# Reading an antibody interface on a UPF0223 family protein

The starting design is an antibody Fv, a paired heavy chain (HC) and light chain (LC) variable domain, modelled against a UPF0223 family protein from Lactobacillaceae. All structures and binding effects described here come from computation rather than measurement.

Target: MKKENNNYEYPIDYDWSTEEITNIIKFYNVIEEAYEGGVDKNKLLSAYNDFRKIVPMKMDQNNLSKRFETESGYSIYKVIKAAQGATIEYIKF

Starting design: VH: EVQLVESGGGLVQPGGSLRLSCAASGFTITYYDMHWVRQAPGKGLEWVGLISPGDGRTIYDPKFQDRATISADNSKNTAYLQMNSLRAEDTAVYYCARRDLPPIDYWGQGTLVTVSS VL: DIQMTQSPSSLSASVGDRVTITCRASRDIDDNLNWYQQKPGKAPKVLIYYADKLEEGVPSRFSGSGSGTDYTLTISSLQPEDFATYYCLQDVTGVATFGQGTKVEIK

Folding the sequences together gives this model.
């Protein structure tokens, strides 16, 4: 599945349900928001929580994150680590 | 604060078994991969295996898979390593470690297992 | 099964020297290569992930490079606190493999 604005593909497992795919894309969208203008910390962490319920194993999360970073240039790891450690409401890269 | 505390080390006879515990605090193990890594005295790091406690999957280095079992008790936030048929070359400090994206980012201080008659 | 060959096994260098440590994988590991530092009596600590990404809080004198099968850790100006053993780790398929380690001693 491609992001319309930047012509790169989102990493998707097509064995996921429609609801799971929607939540995965929402997670990718909040990572993009963090780089492209800033995102609310609680929105970001909520989307991450939905993501890790769908993909519980860190090895699998890492595979998706690497593919996403290759396409987008955005690091899921750095964004999530910053959000988990932040005392402020807004995350911007 | 993230902490990993290994326990269960000590002196073991050849042919015996070890059962190590890794008690985690400051995070919930179900959202991470939990690894076991050992280091013989004066030697390098050697990966044993992992468990994903969230879905129960385990992965082992093939050299250990016949005699190692990694498990987790999510209600105790604790991972375990069981190894059987111990030999002198199994003498090592055994570390547990947590994997975040993408690195293993926190390690315990290790527990020494000595296999000697 | 992926084997990691790390070299050198040890080296001695002076404060301020540029130090280079290499790892070669037995097959392409697609940048799934991490570098760890271990000081005597301590647990390892991550320096570099994804071959060339610096972990937060790690001094910028540490850098990683390489692709495919050949990877390098560089310390641009060795400091006294960099006395340690350095390990590479690959985890392409979930089965992880450490290199043998490189002990760095300051002369």
């Amino acid at each position: 599945m491609k992001k319309e604005n930047n012509n790169y593909e989102y990493p998707i497992d097509y064995d996921w349900s429609t609801e799971e795919i929607t939540n995965i894309i929402k997670f990718y969208n909040v990572i993009e928001e963090a780089y492209e203008g800033g995102v609310d910390k609680n929105k970001l962490l909520s989307a991450y929580n939905d993501f890790r319920k769908i993909v519980p194993m860190k090895m699998d999360q890492n595979n998706l994150s690497k593919r996403f970073e290759t396409e987008s240039g955005y690091s899921i790891y750095k964004v999530i680590k910053a959000a988990q450690g932040a005392t402020i409401e807004y995350i911007k890269f | 604060e993230v902490q990993l505390v290994e326990s269960g080390g000590g002196l073991v006879q050849p042919g015996g078994s070890l059962r190590l515990s890794c008690a985690a605090s400051g995070f919930t193990i179900t959202y991470y991969d939990m690894h076991w890594v050992r280091q013989a005295p004066g030697k390098g790091l050697e990966w044993v295996g992992l468990i994903s406690p969230g879905d129960g999957r385990t992965i082992y280095d093939p050299k250990f898979q016949d005699r190692a079992t990694i498990s987790a008790d999510n209600s105790k936030n604790t991972a375990y390593l069981q190894m059987n048929s111990l030999r002198a070359e199994d003498t090592a400090v055994y570390y547990c470690a947590r994997r975040d994206l993408p690195p293993i980012d926190y390690w315990g201080q290790g527990t020494l297992v000595t296999v000697s008659s | 099964d992926i084997q990691m060959t790390q070299s050198p096994s040890s080296l001695s260098a002076s404060v301020g020297d540029r130090v280079t440590i290499t790892c070669r994988a037995s097959r392409d590991i697609d940048d799934n290569l991490n570098w760890y530092q271990q000081k005597p009596g301590k647990a390892p600590k991550v320096l570099i992930y994804y071959a060339d990404k610096l972990e937060e809080g790690v001094p910028s004198r540490f850098s990683g490079s390489g692709s495919g099968t050949d990877y390098t850790l560089t310390i641009s100006s060795l400091q006294p606190e960099d006395f340690a053993t350095y390990y590479c780790l690959q985890d392409v398929t979930g089965v992880a493999t450490f290199g043998q380690g490189t002990k760095v001693e300051i002369k």

Numbering runs sequentially along each chain and follows no antibody scheme. Binder residues carry the prefix HC or LC; all others belong to the target.

The Fv sits across a mostly helical surface rich in lysine. At one end, CDR-H1 and CDR-H2 cover the target's P56–M57 loop and the start of the following helix, at K58 and M59. In the middle, CDR-H3 lies against Q61, N62 and Y77. The light chain also touches Y77, and forms salt bridges from LC D30 to K66 and from LC E55 to K81.

Each mutant is built on, and compared with, the best design so far, which we call the working design.

## 1. LC Y50W

LC Y50, in CDR-L2, hydrogen-bonds to N62, including its backbone, and rests against N62 and K66. Predicted affinity for the target improves after LC Y50W, and the mutant becomes the working design.

Tryptophan gives up the backbone bond but still hydrogen-bonds to N62, and its packing extends to S65 and E69. The larger ring probably helps by covering more of this helix face while retaining a hydrogen-bond donor. Elsewhere, HC D105 gains a salt bridge to K81, although HC R98 also brings its positive charge near that lysine.

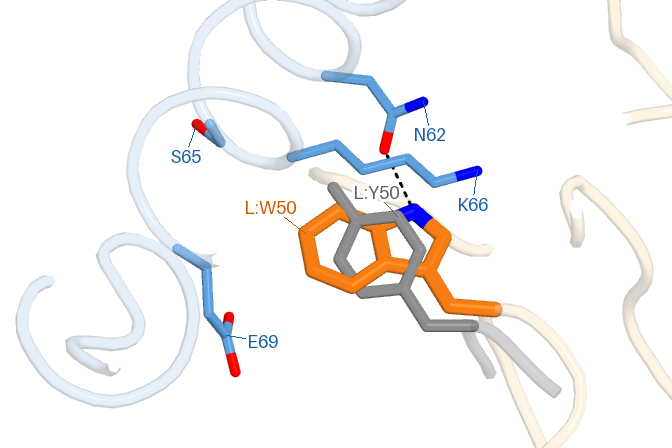
LC Y50W beside N62, S65, K66 and E69, with the old side chain in gray, the new one in orange and target residues in blue. Here and below, any dashes link polar atoms that lie close in one sampled model; the discussion ignores those that don't recur across predictions.

## 2. HC D100S

HC D100, in CDR-H3, makes a salt bridge with K58 and lies against Y77. Binding-wise, the HC D100S mutant is predicted to be impaired.

Serine still touches Y77 but has no charge to pair with K58. The hold of HC D33 and HC I59 on the M57–M59 stretch also loosens. In this pose, the salt bridge seems to help secure that region.

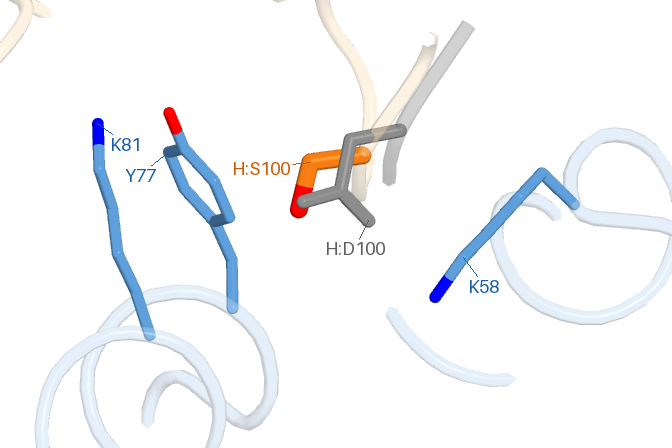
HC D100S with the target's K58, Y77 and K81.

## 3. HC L50R/R99S/L101I and LC G94A

HC L50 grazes M57, and LC G94 grazes M59. In CDR-H3, HC R99 lies against K58, and HC L101 against Q61 and Y77. With all four mutations together, modelled binding worsens sharply.

HC R50, HC S99 and LC A94 make only faint contact, while HC I101 meets Y48 and Q61. New hydrogen bonds form from HC Y32 to Q84 and from HC D100 to Y48, but HC D33 and HC S52 lose their packing on M57, and HC D33 its bond to M59. An arginine near K58 may be unwelcome, though no single mutation can be blamed.

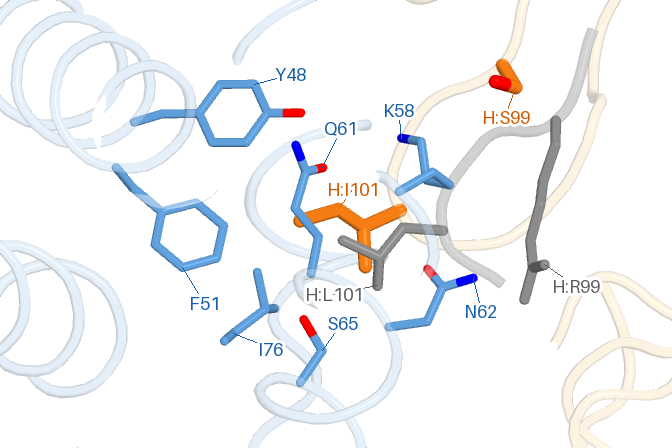
HC L101I and HC R99S amid the target's Y48, F51, K58, Q61, N62, S65 and I76.

## 4. HC Y32R

HC Y32, in CDR-H1, rests against K58. The HC Y32R mutant, modelled with the target, appears to be a much weaker binder.

The complex cannot be placed with confidence, so there are no new contacts to interpret. A plausible cause is that a neutral ring has become a positive side chain facing a surface that already carries R52 and K58.

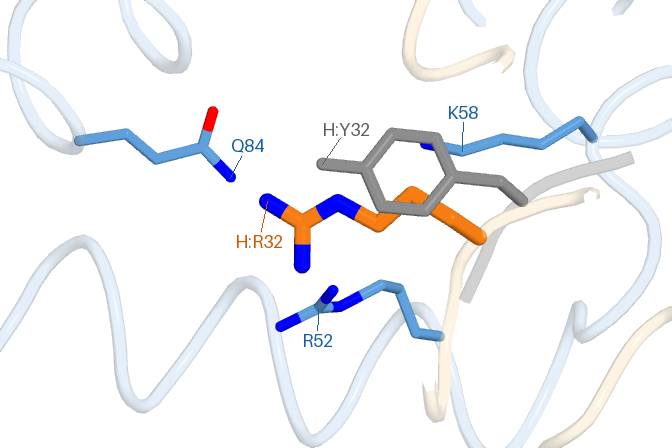
HC Y32R with the target's R52, K58 and Q84.

## 5. HC D100Q

Here glutamine replaces the aspartate that pairs with K58 and touches Y77. The computed binding call for HC D100Q is a loss.

HC Q100 hydrogen-bonds to K58 and Q84 and stays against Y77, and neighbouring residues gain contacts too. A richer set of contacts need not mean a better design. As with serine, the likely cost in this pose is the missing negative charge, which neutral hydrogen bonds apparently do not replace.

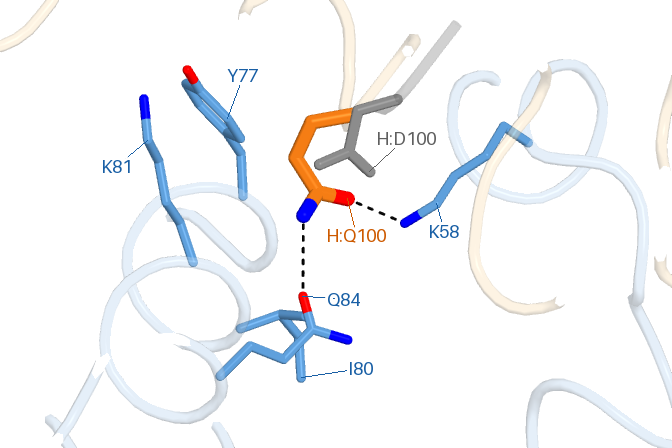
HC D100Q among the target's K58, Y77, I80, K81 and Q84.

## 6. HC S52F

HC S52 is a small CDR-H2 residue tucked against M57. Expected affinity for the target is greatly reduced after HC S52F.

Phenylalanine contacts P56 instead. HC D33 meanwhile loses its packing on M57 and its hydrogen bonds to the backbone of K58 and M59. The ring is probably too bulky to let the target's loop approach as closely as before.

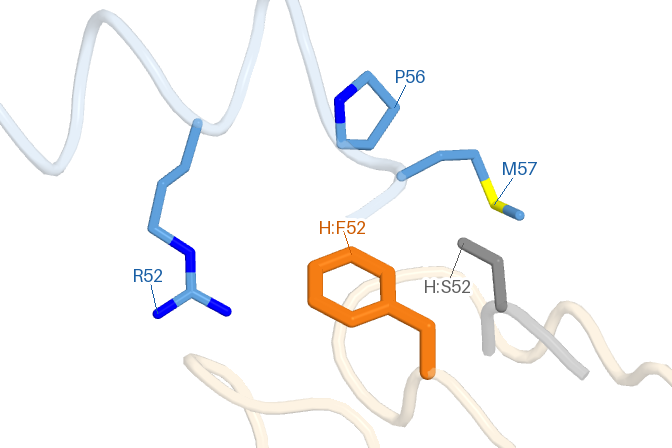
HC S52F near the target's R52, P56 and M57.

## 7. LC Y49F

LC Y49 is a framework residue that lies against Y77, and this mutation removes only its hydroxyl. Binding-wise, the LC Y49F mutant is impaired in the model.

Phenylalanine keeps the Y77 contact, while HC D100 slips off Y77 and HC I59 off M59. The hydroxyl had no evident hydrogen bond to the target, so the contacts do not clearly explain the result.

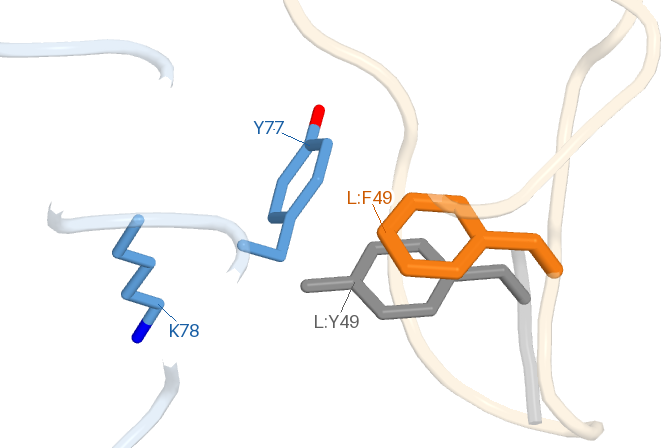
LC Y49F beside the target's Y77 and K78.

## 8. HC D33R

HC D33, in CDR-H1, nestles against M57 and K58 and hydrogen-bonds to the backbone of K58 and M59. When HC D33R reverses its charge, predicted binding worsens severely.

No reliable pose emerges. Exposed backbone NH groups at the start of a helix generally suit an aspartate. Arginine cannot accept their hydrogen bonds, and it would put a long, positive side chain next to K58, which may be the greater problem.

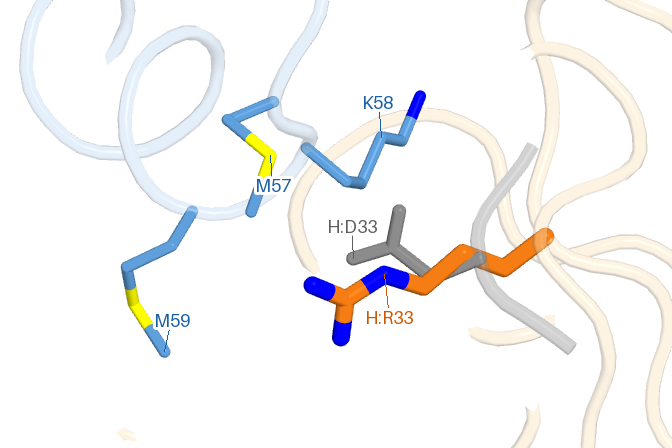
HC D33R with the target's M57, K58 and M59.

## 9. HC D55Y/R57L/R99Y/P103V

In CDR-H2, HC D55 touches P56, while HC R57 lies on M57 and forms a salt bridge with D60. In CDR-H3, HC R99 meets K58 and HC P103 meets Y77. Modelled in complex, this mutant looks like a far weaker binder.

The pose shifts. HC Y55 hydrogen-bonds to the backbone of N49, R52 and K53, and HC Y99 and HC V103 keep their predecessors' partners. However, HC L57 only brushes M57, the D60 salt bridge is gone, and HC D33 loses contacts with M57 and K58. These losses presumably outweigh the gains, but we cannot divide the cost among the mutations.

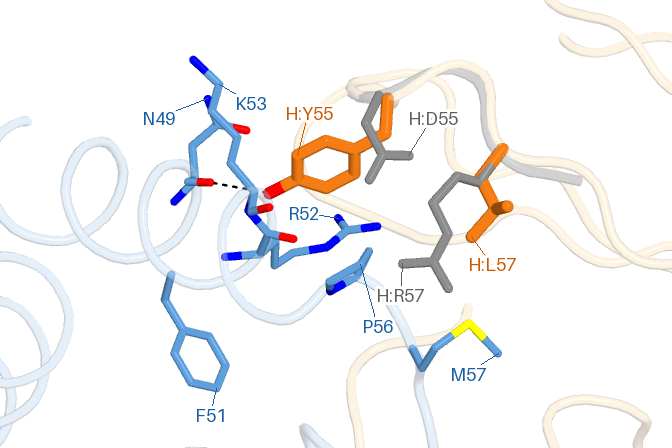
HC D55Y and HC R57L near N49, F51, R52, K53, P56 and M57, with the old binder laid onto the new pose.

## 10. LC G94N

LC G94, in CDR-L3, makes only glancing contact with M59. The predicted call for LC G94N against the target is a loss of binding.

Asparagine packs against M59, but HC I59 no longer does, so one partner is exchanged for another. A polar amide may be a poorer companion for methionine than isoleucine is, or the loop may need glycine's flexibility.

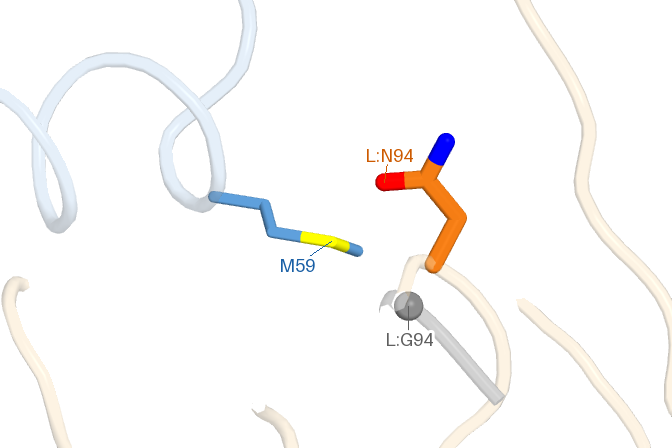
LC G94N next to the target's M59.

## 11. HC P103H

HC P103, in CDR-H3, rests against Y77. Predicted affinity for the target improves greatly after HC P103H, and this mutant becomes the working design.

Histidine hydrogen-bonds to Y77, which a proline side chain cannot do. HC R98 is no longer close to the like-charged K81, although the HC D105 salt bridge and the contact of HC D100 with Y77 also disappear. A polar ring may suit the tyrosine, and removing proline may free the loop. The contacts alone hardly explain so large an effect.

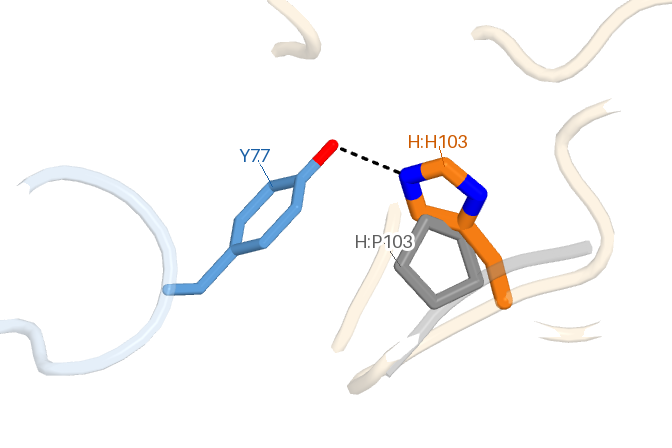
HC P103H beside the target's Y77.

## 12. HC D33F/D100S/L101I/P102S

HC D33 holds the M57–M59 stretch, and HC D100 pairs with K58. HC L101 touches Q61 and Y77, and HC P102 touches Y77. Binding-wise, the combined mutant is predicted to be improved, and it becomes the working design.

The pose shifts. HC F33 lies against K58 and Q61, and HC I101 settles among F51, Q61, S65, I76 and Y77. HC S100 touches Y77, while HC S102 has little contact. CDR-H1 finds new holds: HC F27 packs against Q84, and the backbones of HC T28 and HC T30 hydrogen-bond to Q84 and R52, respectively.

Broader nonpolar packing plausibly compensates for the lost aspartates, but the credit belongs to the set. HC D100S was unfavourable alone, and HC L101I was part of an unfavourable group. A residue's value evidently depends on its neighbours and the pose.

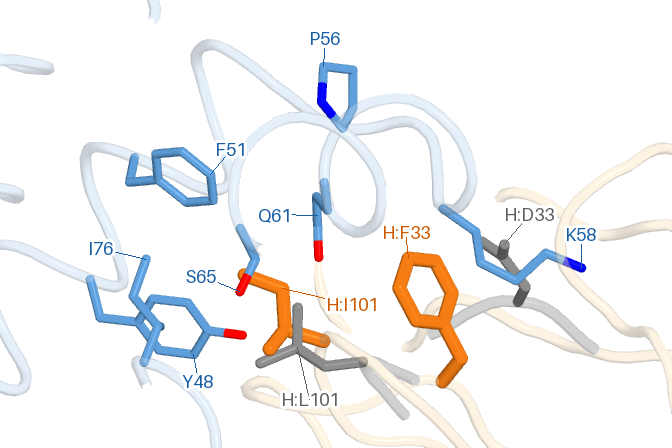
HC L101I and HC D33F with the target's Y48, F51, P56, K58, Q61, S65 and I76.

## 13. HC F27W/Y31R/F33D/H103Q

HC F27 now touches Q84, and HC Y31 lies among L45, Y48, N49 and Q84, with a backbone hydrogen bond to R52. HC F33 meets K58 and Q61, and HC H103 packs against Y77. With these four replaced, computed binding worsens markedly.

HC W27 finds no lasting contact, and HC R31 trades the tyrosine's broad packing for a place beside the like-charged R52. The restored HC D33 bonds to the K58 backbone, and HC Q103 to Y77, yet the set still fares badly. Lost aromatic packing and charge repulsion are likely contributors, though neither is isolated.

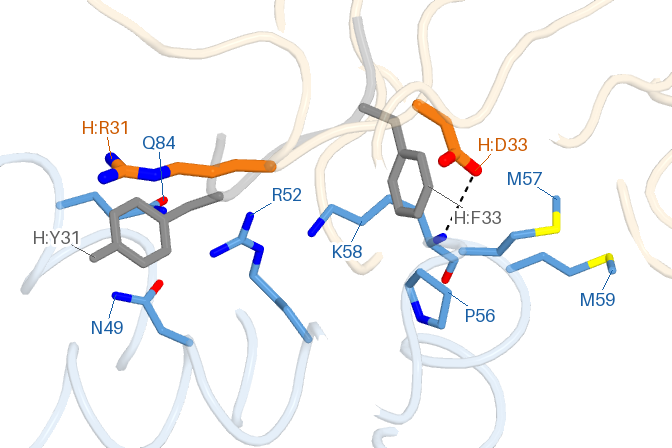
HC Y31R and HC F33D with the target's N49, R52, P56, M57, K58, M59 and Q84.

## 14. HC G26Q

HC G26, at the start of CDR-H1, just brushes Q84. In the modelled complex, the HC G26Q mutant seems about as good a binder as the working design, which is retained.

Glutamine only skims Q84 and G85. The position probably lies too far out on the rim for this side chain to matter.

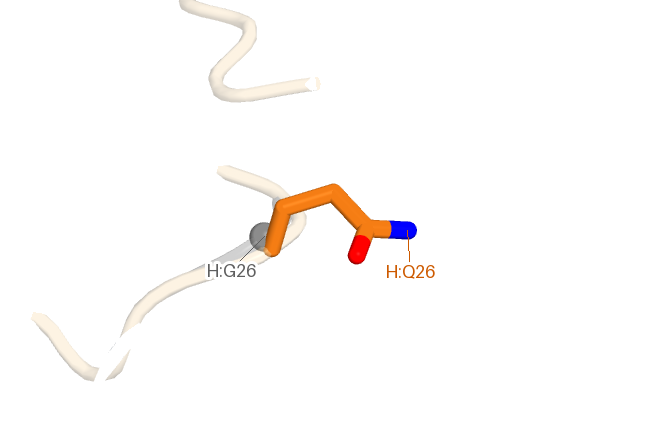
HC G26Q, with no target residue close enough to be drawn.

## 15. LC T93V

LC T93, in CDR-L3, has marginal contact with M59. The computed binding call for LC T93V is essentially no change, and the working design stands.

Valine is similar in shape and no more engaged with M59. Making a side chain nonpolar presumably gains little unless it also becomes buried.

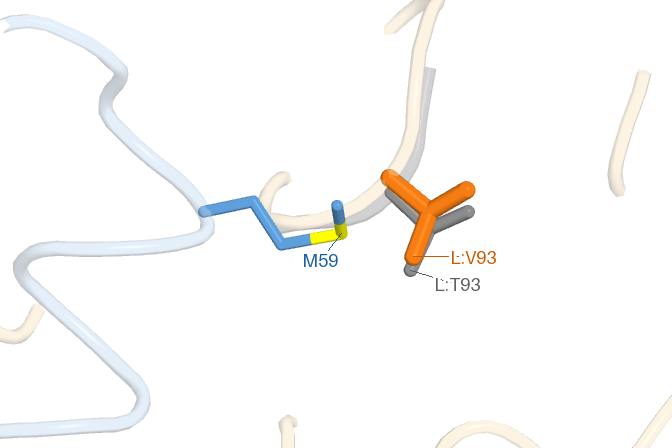
LC T93V near the target's M59.

## 16. HC Y32F

HC Y32 now packs against Q84 and hydrogen-bonds through the backbone to R52. Predicted affinity is about unchanged after HC Y32F, so the mutation is not carried forward.

Phenylalanine preserves both interactions, suggesting that the ring and main chain do the work and the hydroxyl is dispensable here.

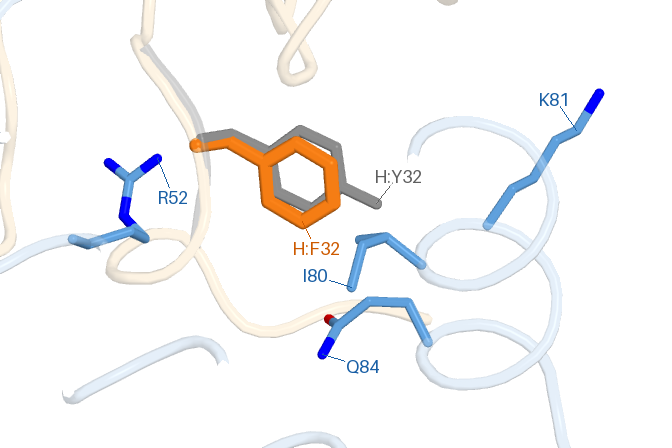
HC Y32F with the target's R52, I80, K81 and Q84.

## The resulting design

The best design is mutant 12, which carries LC Y50W and HC D33F/D100S/L101I/P102S/P103H. It is predicted to bind far better than the starting design, and its interface is modelled with confidence.

Final design: VH: EVQLVESGGGLVQPGGSLRLSCAASGFTITYYFMHWVRQAPGKGLEWVGLISPGDGRTIYDPKFQDRATISADNSKNTAYLQMNSLRAEDTAVYYCARRSISHIDYWGQGTLVTVSS VL: DIQMTQSPSSLSASVGDRVTITCRASRDIDDNLNWYQQKPGKAPKVLIYWADKLEEGVPSRFSGSGSGTDYTLTISSLQPEDFATYYCLQDVTGVATFGQGTKVEIK

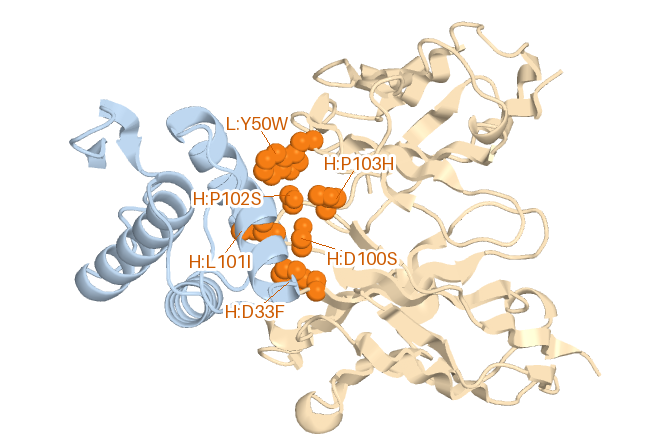
The whole final complex, with the target in pale blue, the binder in pale orange and the side chains that differ from the start as orange spheres.

## What this target wants from a binder

The predictions favour a nonpolar centre and a well-surrounded Y77. The aliphatic HC I101 fits among F51, I76 and Y77, while HC H103, HC D105, LC Y49 and LC E55 also engage that tyrosine. Histidine at HC position 103 brings the largest predicted gain from a single mutation.

They also favour aromatic rings laid along the helices: LC W50 at N62, S65 and K66, HC F33 at K58 and Q61, and HC Y31 at L45, Y48 and N49. The CDR-H1 backbone holds R52 and Q84, and acidic LC D30 and LC E55 pair with K66 and K81. In the original pose, K58 also prefers an acid at HC position 100, but the final combination does without it.

The predictions argue against new positive charges in CDR-H1 near R52 and K58 and, at least in the original pose, against bulk at HC position 52, asparagine at LC position 94 and removal of the LC Y49 hydroxyl. The changes tried at the rim, at HC G26 and LC T93, offer little. Any preference needs checking again when the pose moves.